Designing a small binder for an NYN domain protein

An arginine ends the chain of our target, an NYN domain-containing protein from Actinomycetes, putting a positively charged side chain at the very tip of its tail. That tail lies at the binding site, along with strands and loops rich in acidic residues. Facing them is a 64-residue helical minibinder.

Target sequence: MSQYFTMGEESLWNPSSGAARLFLRQTAVFEAELGLPSGLGPMDDDECQIDPVALGAFAHAVLTYHGRTPHAVILALSEGFTATLLVLAQRAGVEVCWTPPDHDKDGHLRDAQVSSRPPASLAAEPKTQGLKVKVRELDQLMPR

Starting binder: SLSPAEAERLKREALRILDGIVHNDREYSRRKLEIRRMAKKGVDLREAVRLARELRAAVREAAQ

Predicted structure:
């Protein structure tokens, strides 16, 4: 028996009930860790209604957490969930921001120093590239 | 005009057909959800089965 993750009259994901249950339980864990609602409503009559505004804020918080944690085991345990959540957020119309959070003190950088170190491409970090690959793979595997 | 047993049979048939449709198309997803909601409400169950079969055929043809 399958279930539906919906936004209005649109189905964004139509998983098996087992996959839906696992995903919603993982969602609840991250809601608790981050102190934020996910925008995923209760599973009623095999439908989970999505609030795209709340989902966008939650997805970005999860992505920020992923970018900031150095723990390889935490990353391994959470990458699949993070990628699945990002597929849903993108399907809900959320623009995913892959830029690390410590941007934008333009005045400070111009005033404070001339650095001999070239700016690194933060979007090219191996864990960010791995996550992007996983998102593309899961988008192919998650039926609507 | 439908007996409770026949209504349940048609509802389950429509849902079974929809569960077998695998796609990643927004228009098909809208149609699939609409048909599913029709079947779950128990309204016009013969039409729900017909529409589910029609959607399955359209998805299969698009996959060729």
């Amino acid at each position: 028996m399958s279930q539906y993750f919906t936004m209005g009259e649109e189905s964004l994901w139509n998983p098996s009930s087992g996959a839906a249950r696992l995903f919603l339980r993982q969602t609840a864990v991250f809601e608790a860790e981050l102190g934020l609602p996910s925008g995923l409503g209760p599973m009623d009559d095999d439908e989970c209604q999505i609030d795209p505004v709340a989902l966008g804020a939650f997805a970005h918080a999860v992505l920020t957490y992923h970018g900031r944690t150095p723990h390889a085991v935490i990353l391994a345990l959470s990458e699949g969930f993070t990628a699945t959540l990002l597929v849903l957020a993108q399907r809900a119309g959320v623009e995913v921001c892959w830029t690390p959070p410590d941007h934008d003190k333009d005045g400070h950088l111009r005033d404070a120093q001339v650095s001999s170190r070239p700016p690194a491409s933060l979007a090219a970090e191996p864990k960010t590239q791995g996550l992007k690959v996983k998102v593309r793979e899961l988008d192919q595997l998650m039926p609507r | 005009s439908l007996s409770p047993a026949e209504a349940e049979r048609l509802k389950r048939e429509a849902l079974r057909i929809l569960d077998g449709i695998v796609h990643n198309d927004r228009e098909y997803s809208r149609r699939k959800l609409e048909i599913r909601r029709m079947a779950k409400k128990g309204v016009d169950l013969r039409e729900a089965v017909r529409l589910a079969r029609e959607l399955r055929a359209a998805v299969r043809e698009a996959a060729q």

Every structure and binding outcome here is computed, not measured. Each design is made from the best design so far and compared with it, and all mutations are in the binder.

Problem: The first design changes D to H at position 25, R to G at 26 and L to F at 33. Binder D25, in a loop, grazes target R144. On helix 2, R26 lies against R144 and forms a salt bridge with target E10, while L33 rests on target Y4, T6, E9, E10 and S11. Is it true that predicted binding would be unaffected?

Solution: No, it drops sharply, and no reliable pose emerges. Glycine may loosen the helix, or phenylalanine may crowd the target, but the mutations cannot be judged separately.

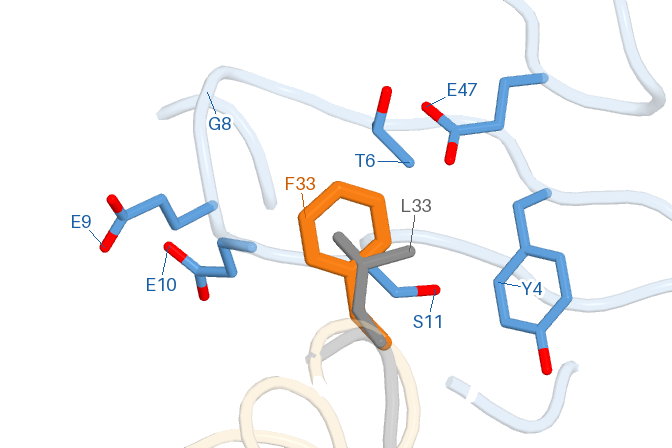
L to F at position 33, overlaid on the earlier pose near target Y4, T6 and S11, with the old side chain gray, the new one orange and target residues blue. Each close-up shows one of several predicted models, with close polar atoms joined by dashes; the discussion ignores those that don't recur across predictions.

Problem: Now take R to Y at position 26 alone, replacing the partner of target E10 and R144. Is this design predicted to bind worse than the best design so far?

Solution: Yes, worse. Tyrosine touches E10 without a salt bridge, and binder S29 loses its hydrogen bond to target S11. A rigid, neutral ring probably suits this spot less well than flexible arginine.

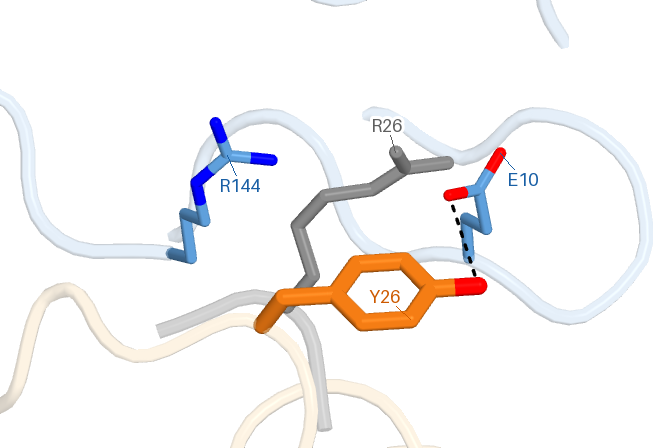
R to Y at position 26, with target E10 and R144.

Problem: Consider N to S at position 24, R to K at 26 and R to S at 36. Binder loop residue N24 hydrogen-bonds to target R91, R144 and the D139 backbone, and R26 pairs with target E10. On helix 2, R36 touches target Y4 and D46, bonds to the D45 backbone and pairs with E47. Is predicted binding preserved?

Solution: No, it is greatly reduced, and the binder cannot be placed with confidence. The serines may be too short to reach the old partners, though no single mutation can be blamed.

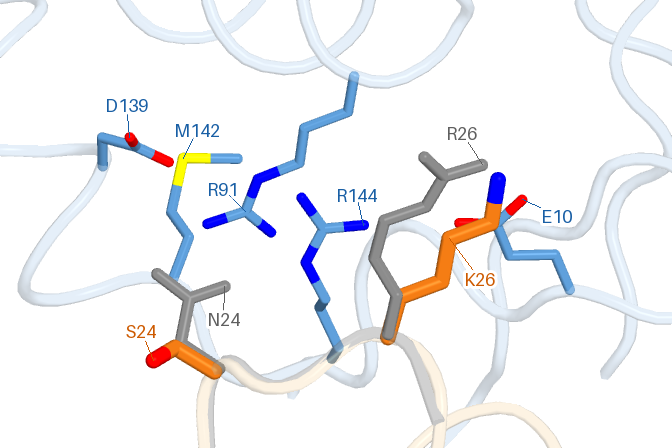
R to K at position 26 and N to S at 24, overlaid on the earlier pose near target E10, R91, D139 and R144.

Problem: Binder S29, on helix 2, nestles against target S11 and R144 and hydrogen-bonds to the S11 backbone. True or false: S to F at position 29 would cost predicted binding.

Solution: True, and heavily, with no dependable pose left. The gap probably has too little room for a ring.

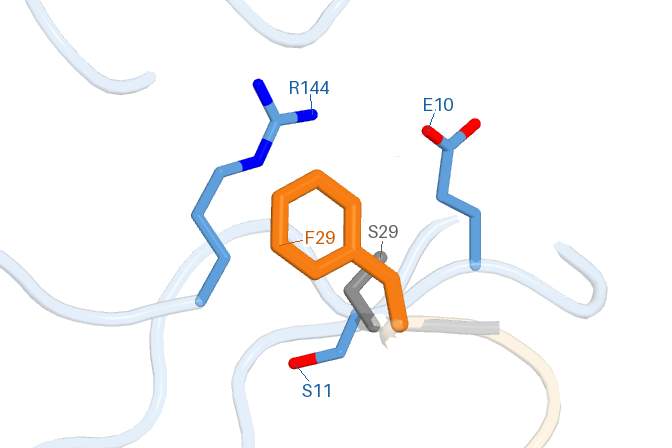
S to F at position 29, with target E10, S11 and R144.

Problem: This design has D to Q at position 19, N to F at 24 and L to Y at 33. On helix 1, binder D19 hydrogen-bonds to target S2. N24 bonds to target R91, D139 and R144, and L33 covers the patch around target T6. Is predicted binding worse than for the best design so far?

Solution: Yes, it is worse. Q19 keeps hold of S2, and F24 lies along target Q140 through P143. Y33, however, touches only T6 and E9, and binder R37 and K40 lose their links to target G8 and D46, respectively. Tyrosine may sit poorly in leucine's place, but it is not tested alone.

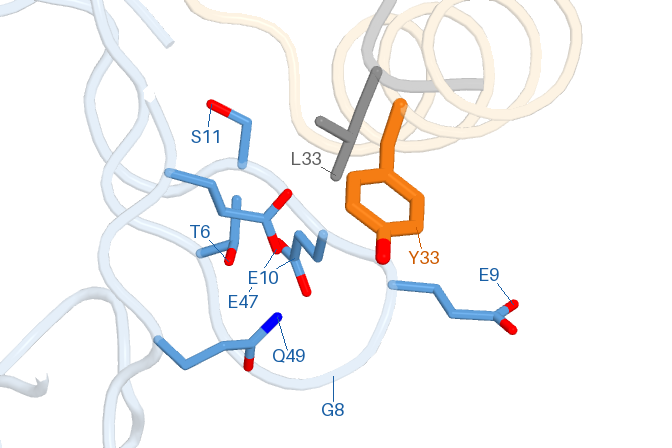
L to Y at position 33, with target T6, E9, E10 and S11.

Problem: Binder R36 meets target Y4, D45, D46 and E47. With R to K at position 36, would you expect a stronger or weaker binder?

Solution: Much weaker, by prediction, and the pose becomes uncertain. Positive charge alone is apparently not enough. Lysine lacks arginine's flat end group, which may matter for lying against Y4 while bonding to the D45 backbone.

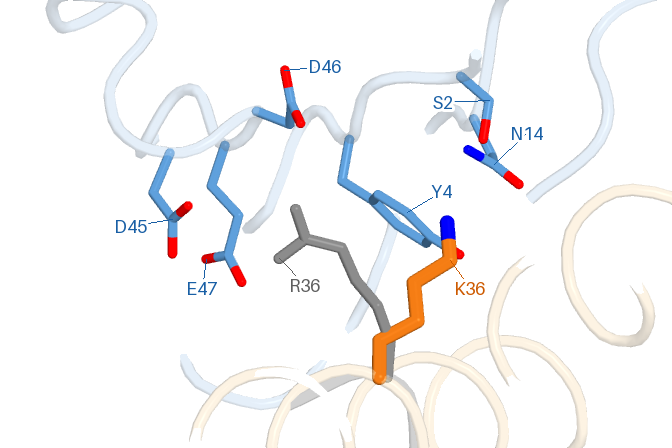
R to K at position 36, overlaid on the earlier pose near target Y4, D45, D46 and E47.

Problem: Next come N to Q at position 24, R to V at 26 and K to M at 40. Binder N24 bonds to target R91, D139 and R144. R26 forms a salt bridge with target E10, and K40, on helix 2, does so with target D45 and D46. Is it true that predicted binding would be unaffected?

Solution: Yes, essentially unaffected, so the starting design stays. Q24 bonds to the backbone of target D139, Q140 and M142, while V26 touches E10 and M40 touches D45. Either the lost salt bridges are dispensable or the glutamine makes up for them.

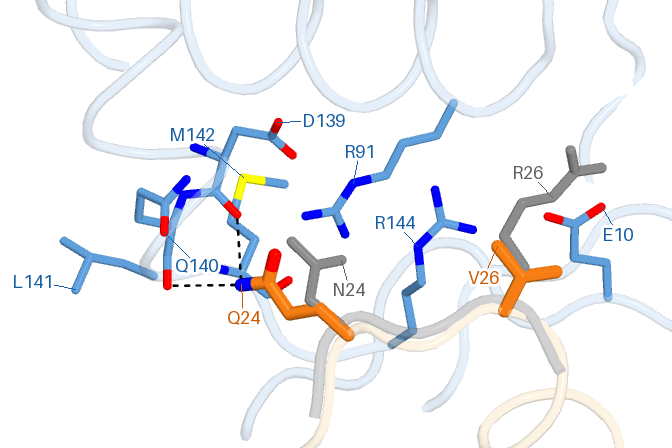
N to Q at position 24 and R to V at 26, with target E10, D139, Q140 and M142.

Problem: Try N to D at position 24, where the binder's amide bonds to target R91, R144 and the D139 backbone. Is this design predicted to bind worse than the best design so far?

Solution: Yes, worse. D24 only brushes R144, and the hydrogen bonds vanish. Despite the nearby arginines, a negative charge probably sits badly beside the backbone oxygens of the target's tail.

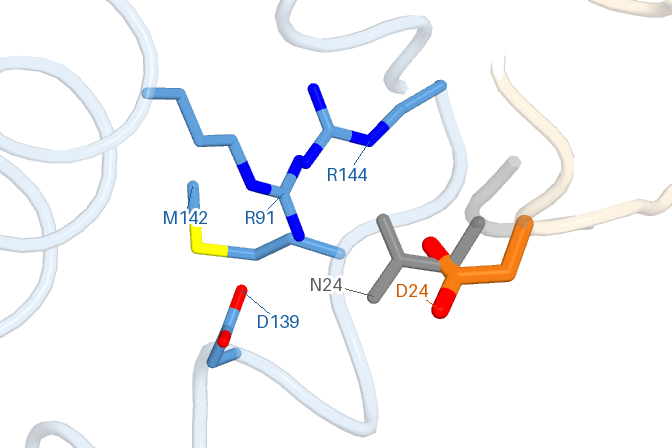
N to D at position 24, with target R91, D139 and R144.

Problem: Take S to A at position 29, R to H at 36 and G to N at 42. Binder S29 touches target S11 and R144, R36 spans target Y4 and D45 through E47, and loop residue G42 has no lasting target contact. Is predicted binding preserved?

Solution: Preserved and improved, so all three mutations are carried forward. A29 rests on R144. H36 lies against Y4 and E47 and keeps the bond to the D45 backbone, while N42 stays clear of the target. Binder D19 also gains contact with target M1 and the S2 backbone. Histidine plausibly supplies the flat, hydrogen-bonding group that lysine lacks, though the credit cannot be divided.

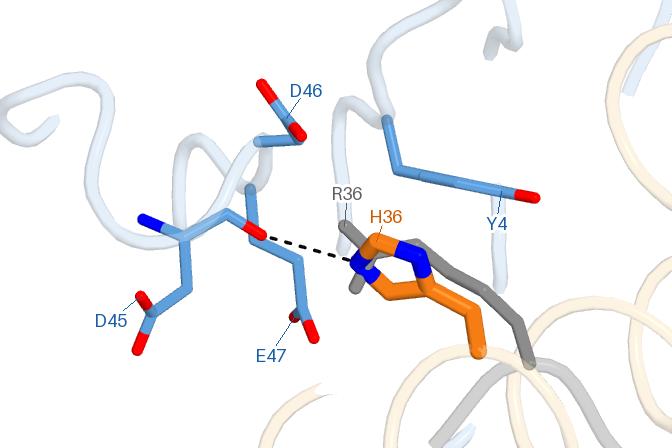
R to H at position 36, with target Y4, D45, D46 and E47.

Problem: On helix 2, binder H36 meets target Y4, D45 and E47. R37 bonds to the target G8 backbone and pairs with E9 and E47, while K40 pairs with target D46. True or false: H to L at position 36, R to K at 37 and K to N at 40 would together cost predicted binding.

Solution: True, a great deal, and no trustworthy pose remains. Altering the binder's whole approach to this acidic patch may remove too many polar links at once.

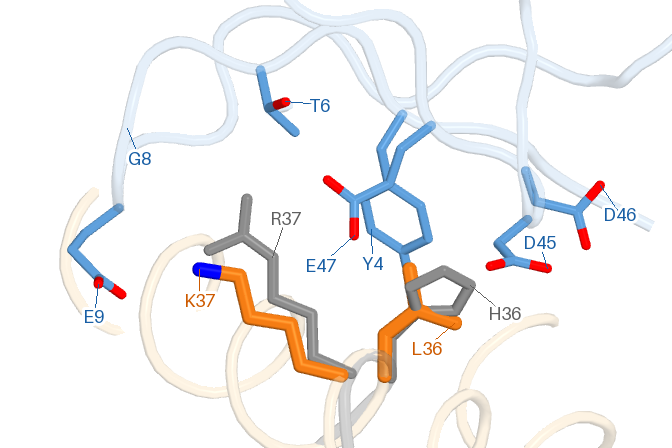
R to K at position 37 and H to L at 36, overlaid on the earlier pose near target Y4, G8, D45 and E47.

Problem: Consider L to M at position 18, N to D at 24 and K to E at 32. Binder L18, on helix 1, skims target Y4, and N24 bonds to the target D139 backbone. K32, on helix 2, touches Y4 and bonds to target N14. Is predicted binding worse than for the best design so far?

Solution: Yes, far worse, with no clear pose. D24 is already unfavorable alone, and E32 may add repulsion from an acidic surface.

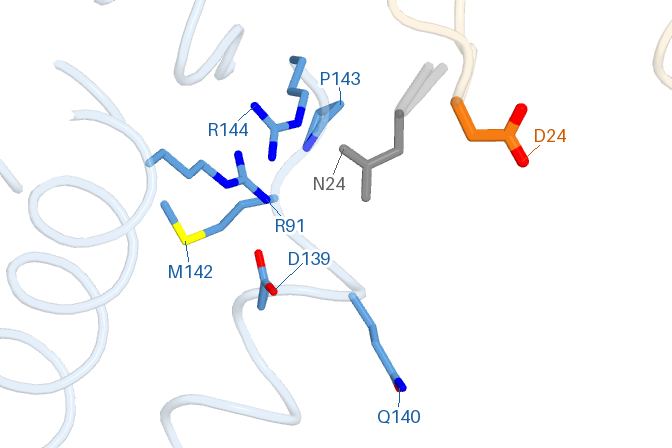
N to D at position 24, overlaid on the earlier pose near target R91, D139 and R144.

Problem: Binder D19 holds target M1 and S2, loop residue H23 bonds backbone to backbone with target R144, and H36 meets target Y4, D45 and E47. With D to V at position 19, H to E at 23 and H to L at 36, would you expect a stronger or weaker binder?

Solution: Much weaker, in a prediction that settles on no firm pose. Neither valine nor leucine can make side-chain hydrogen bonds, a plausible cause that this combination cannot confirm.

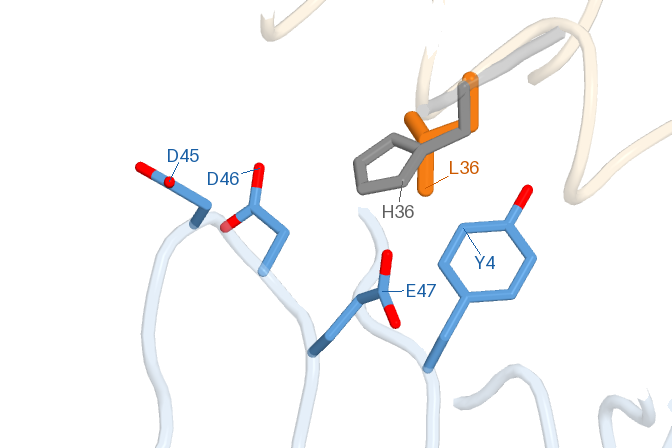
H to L at position 36, with target Y4, D45, D46 and E47.

Problem: Binder A57, on helix 3, has no sustained contact with the target. Is it true that A to V at position 57 would leave predicted binding unaffected?

Solution: No, it rises, and the mutation is kept. V57 is also away from the target, though binder L33 regains a contact with target E9 that the previous best had lost. Valine might firm up the helical bundle, but the contacts do little to explain the gain.

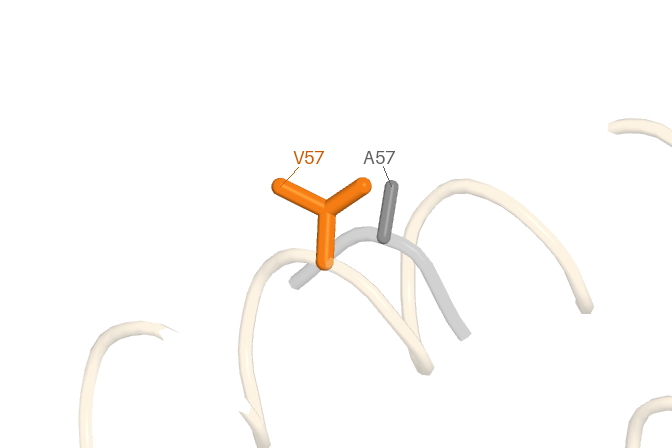
A to V at position 57, with no target residue close enough to draw.

Problem: Binder V43 sits in a loop and has no regular target partner. With V to I at position 43, is predicted binding worse than for the best design so far?

Solution: Yes, much worse. I43 remains off the interface, yet binder D19 loses its bond to the target S2 backbone and H23 stops leaning on target R144. The extra bulk may shift the helices, though these small losses hardly account for the drop.

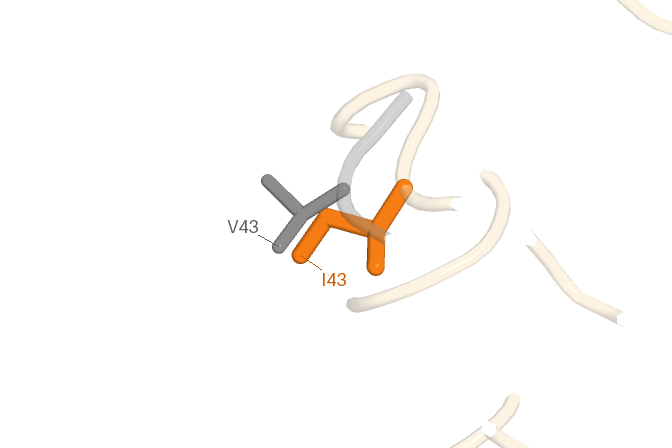
V to I at position 43, with no target residue near enough to show.

Problem: One binder loop receives V to T at position 22, H to T at 23 and N to F at 24. V22 grazes target P143, H23 leans on target R144, and both H23 and N24 bond to R144 through their backbones. Is predicted binding preserved?

Solution: Preserved and improved, and all three mutations are kept. T22 settles against P143, T23 retains the backbone bond, and F24 spreads across target Q140, L141, M142 and P143. The ring probably suits this largely nonpolar stretch. It also appears in an earlier, weaker design, so its companions may matter.

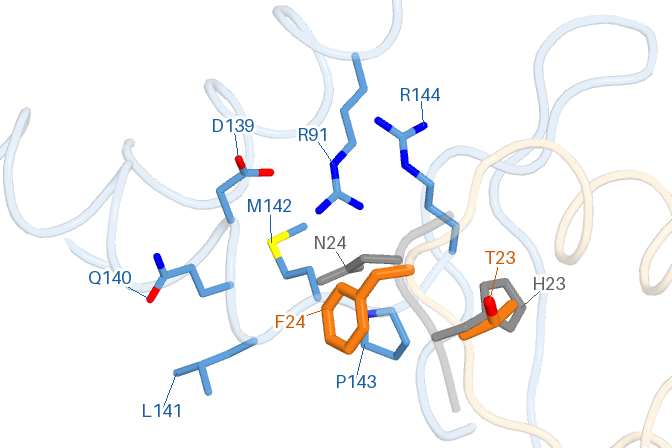
N to F at position 24 and H to T at 23, with target Q140 through R144.

Problem: Binder loop residue I21 brushes target N14, R26 pairs with target E10, and L33 rests on target Y4, T6, E9, S11 and E47. True or false: I to F at position 21, R to L at 26 and L to E at 33 would cost predicted binding.

Solution: True, severely, and the binder's placement is left in doubt. E33 is a likely suspect, since it brings negative charge among the target's glutamates, but the other mutations may contribute.

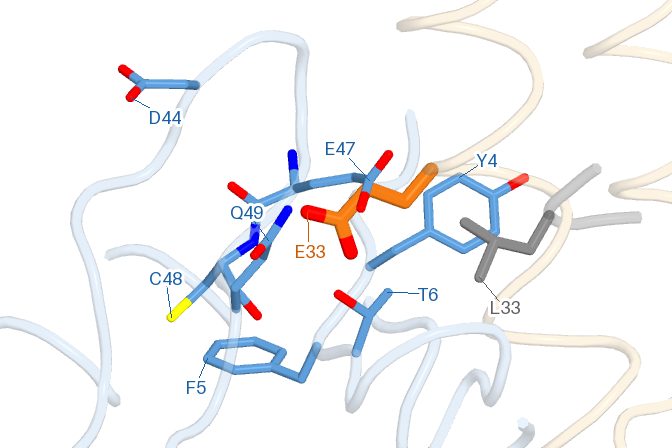
L to E at position 33, overlaid on the earlier pose near target Y4, T6 and E47.

Problem: Take L to F at position 18, F to M at 24 and L to A at 33. Binder L18 skims target Y4, F24 covers target Q140 through P143, and L33 fills the patch around target T6. Is predicted binding worse than for the best design so far?

Solution: Yes, far worse, without a convincing pose. Giving up the ring and shortening the leucine at 33 could weaken both contact patches, although the effects are not separated.

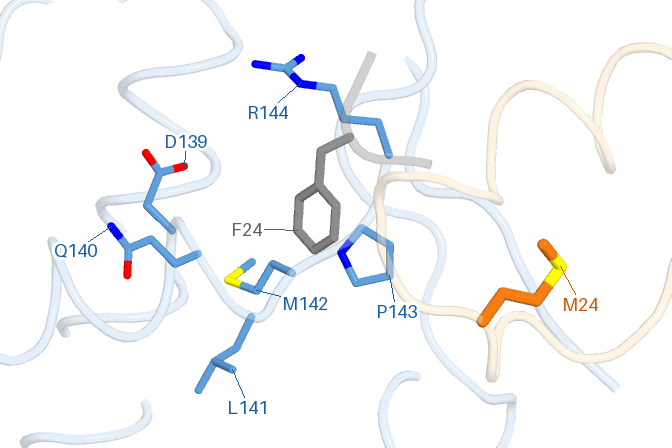
F to M at position 24, overlaid on the earlier pose near target Q140 through P143.

Problem: Binder K40 lies against target D45 and D46 and forms a salt bridge with D46. With K to L at position 40, would you expect a stronger or weaker binder?

Solution: The prediction is much weaker, with no secure pose. Lost charge may be only part of the reason, because methionine is tolerated here in an earlier combination. Branched leucine perhaps fits these aspartates less well than a long, flexible chain.

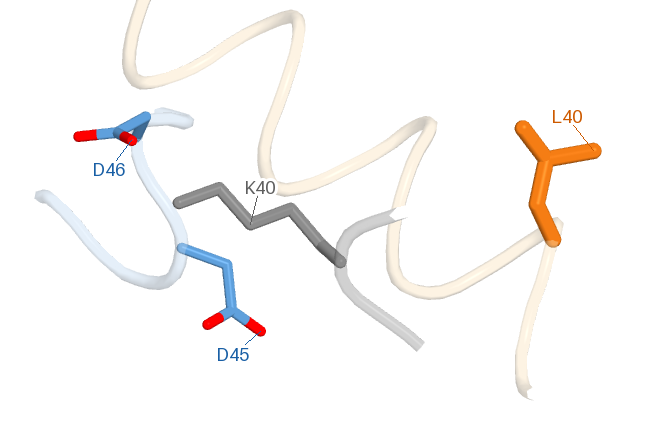
K to L at position 40, overlaid on the earlier pose near target D45 and D46.

The best design overall carries T22, T23, F24, A29, H36, N42 and V57. It is predicted to bind far better than the start, with a confidently modelled interface.

Final binder: SLSPAEAERLKREALRILDGITTFDREYARRKLEIHRMAKKNVDLREAVRLARELRVAVREAAQ

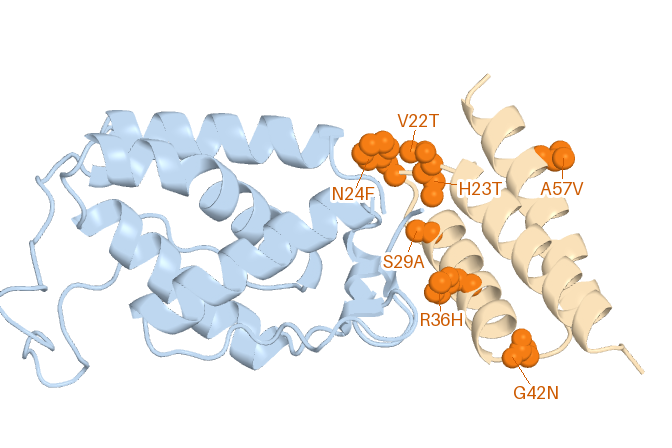
The final complex, with the target pale blue, the binder pale orange and side chains that differ from the start as orange spheres.

So what does this target want? At its tail, the predictions favor a binder loop that bonds to R144 through the backbone at position 23 and lays a neutral side chain at 24 along Q140 through P143, with phenylalanine the best seen in combination. Along helix 2, they favor a small residue at 29, leucine at 33, and a flat hydrogen-bonding group at 36 against target Y4 and D45. The best design also keeps binder D19 on target S2 and K32 on target N14, and meets the acids with positive charges: R26 and R30 for target E10, R37 for E47 and K40 for D46.

The predictions argue against aspartate at binder position 24, tyrosine at 26, bulk at 29, lysine at 36 and leucine at 40. Every replacement at 33 fares poorly too, though always alongside other mutations. Away from the interface, they favor valine at both 43 and 57, so positions that never settle against the target still deserve care.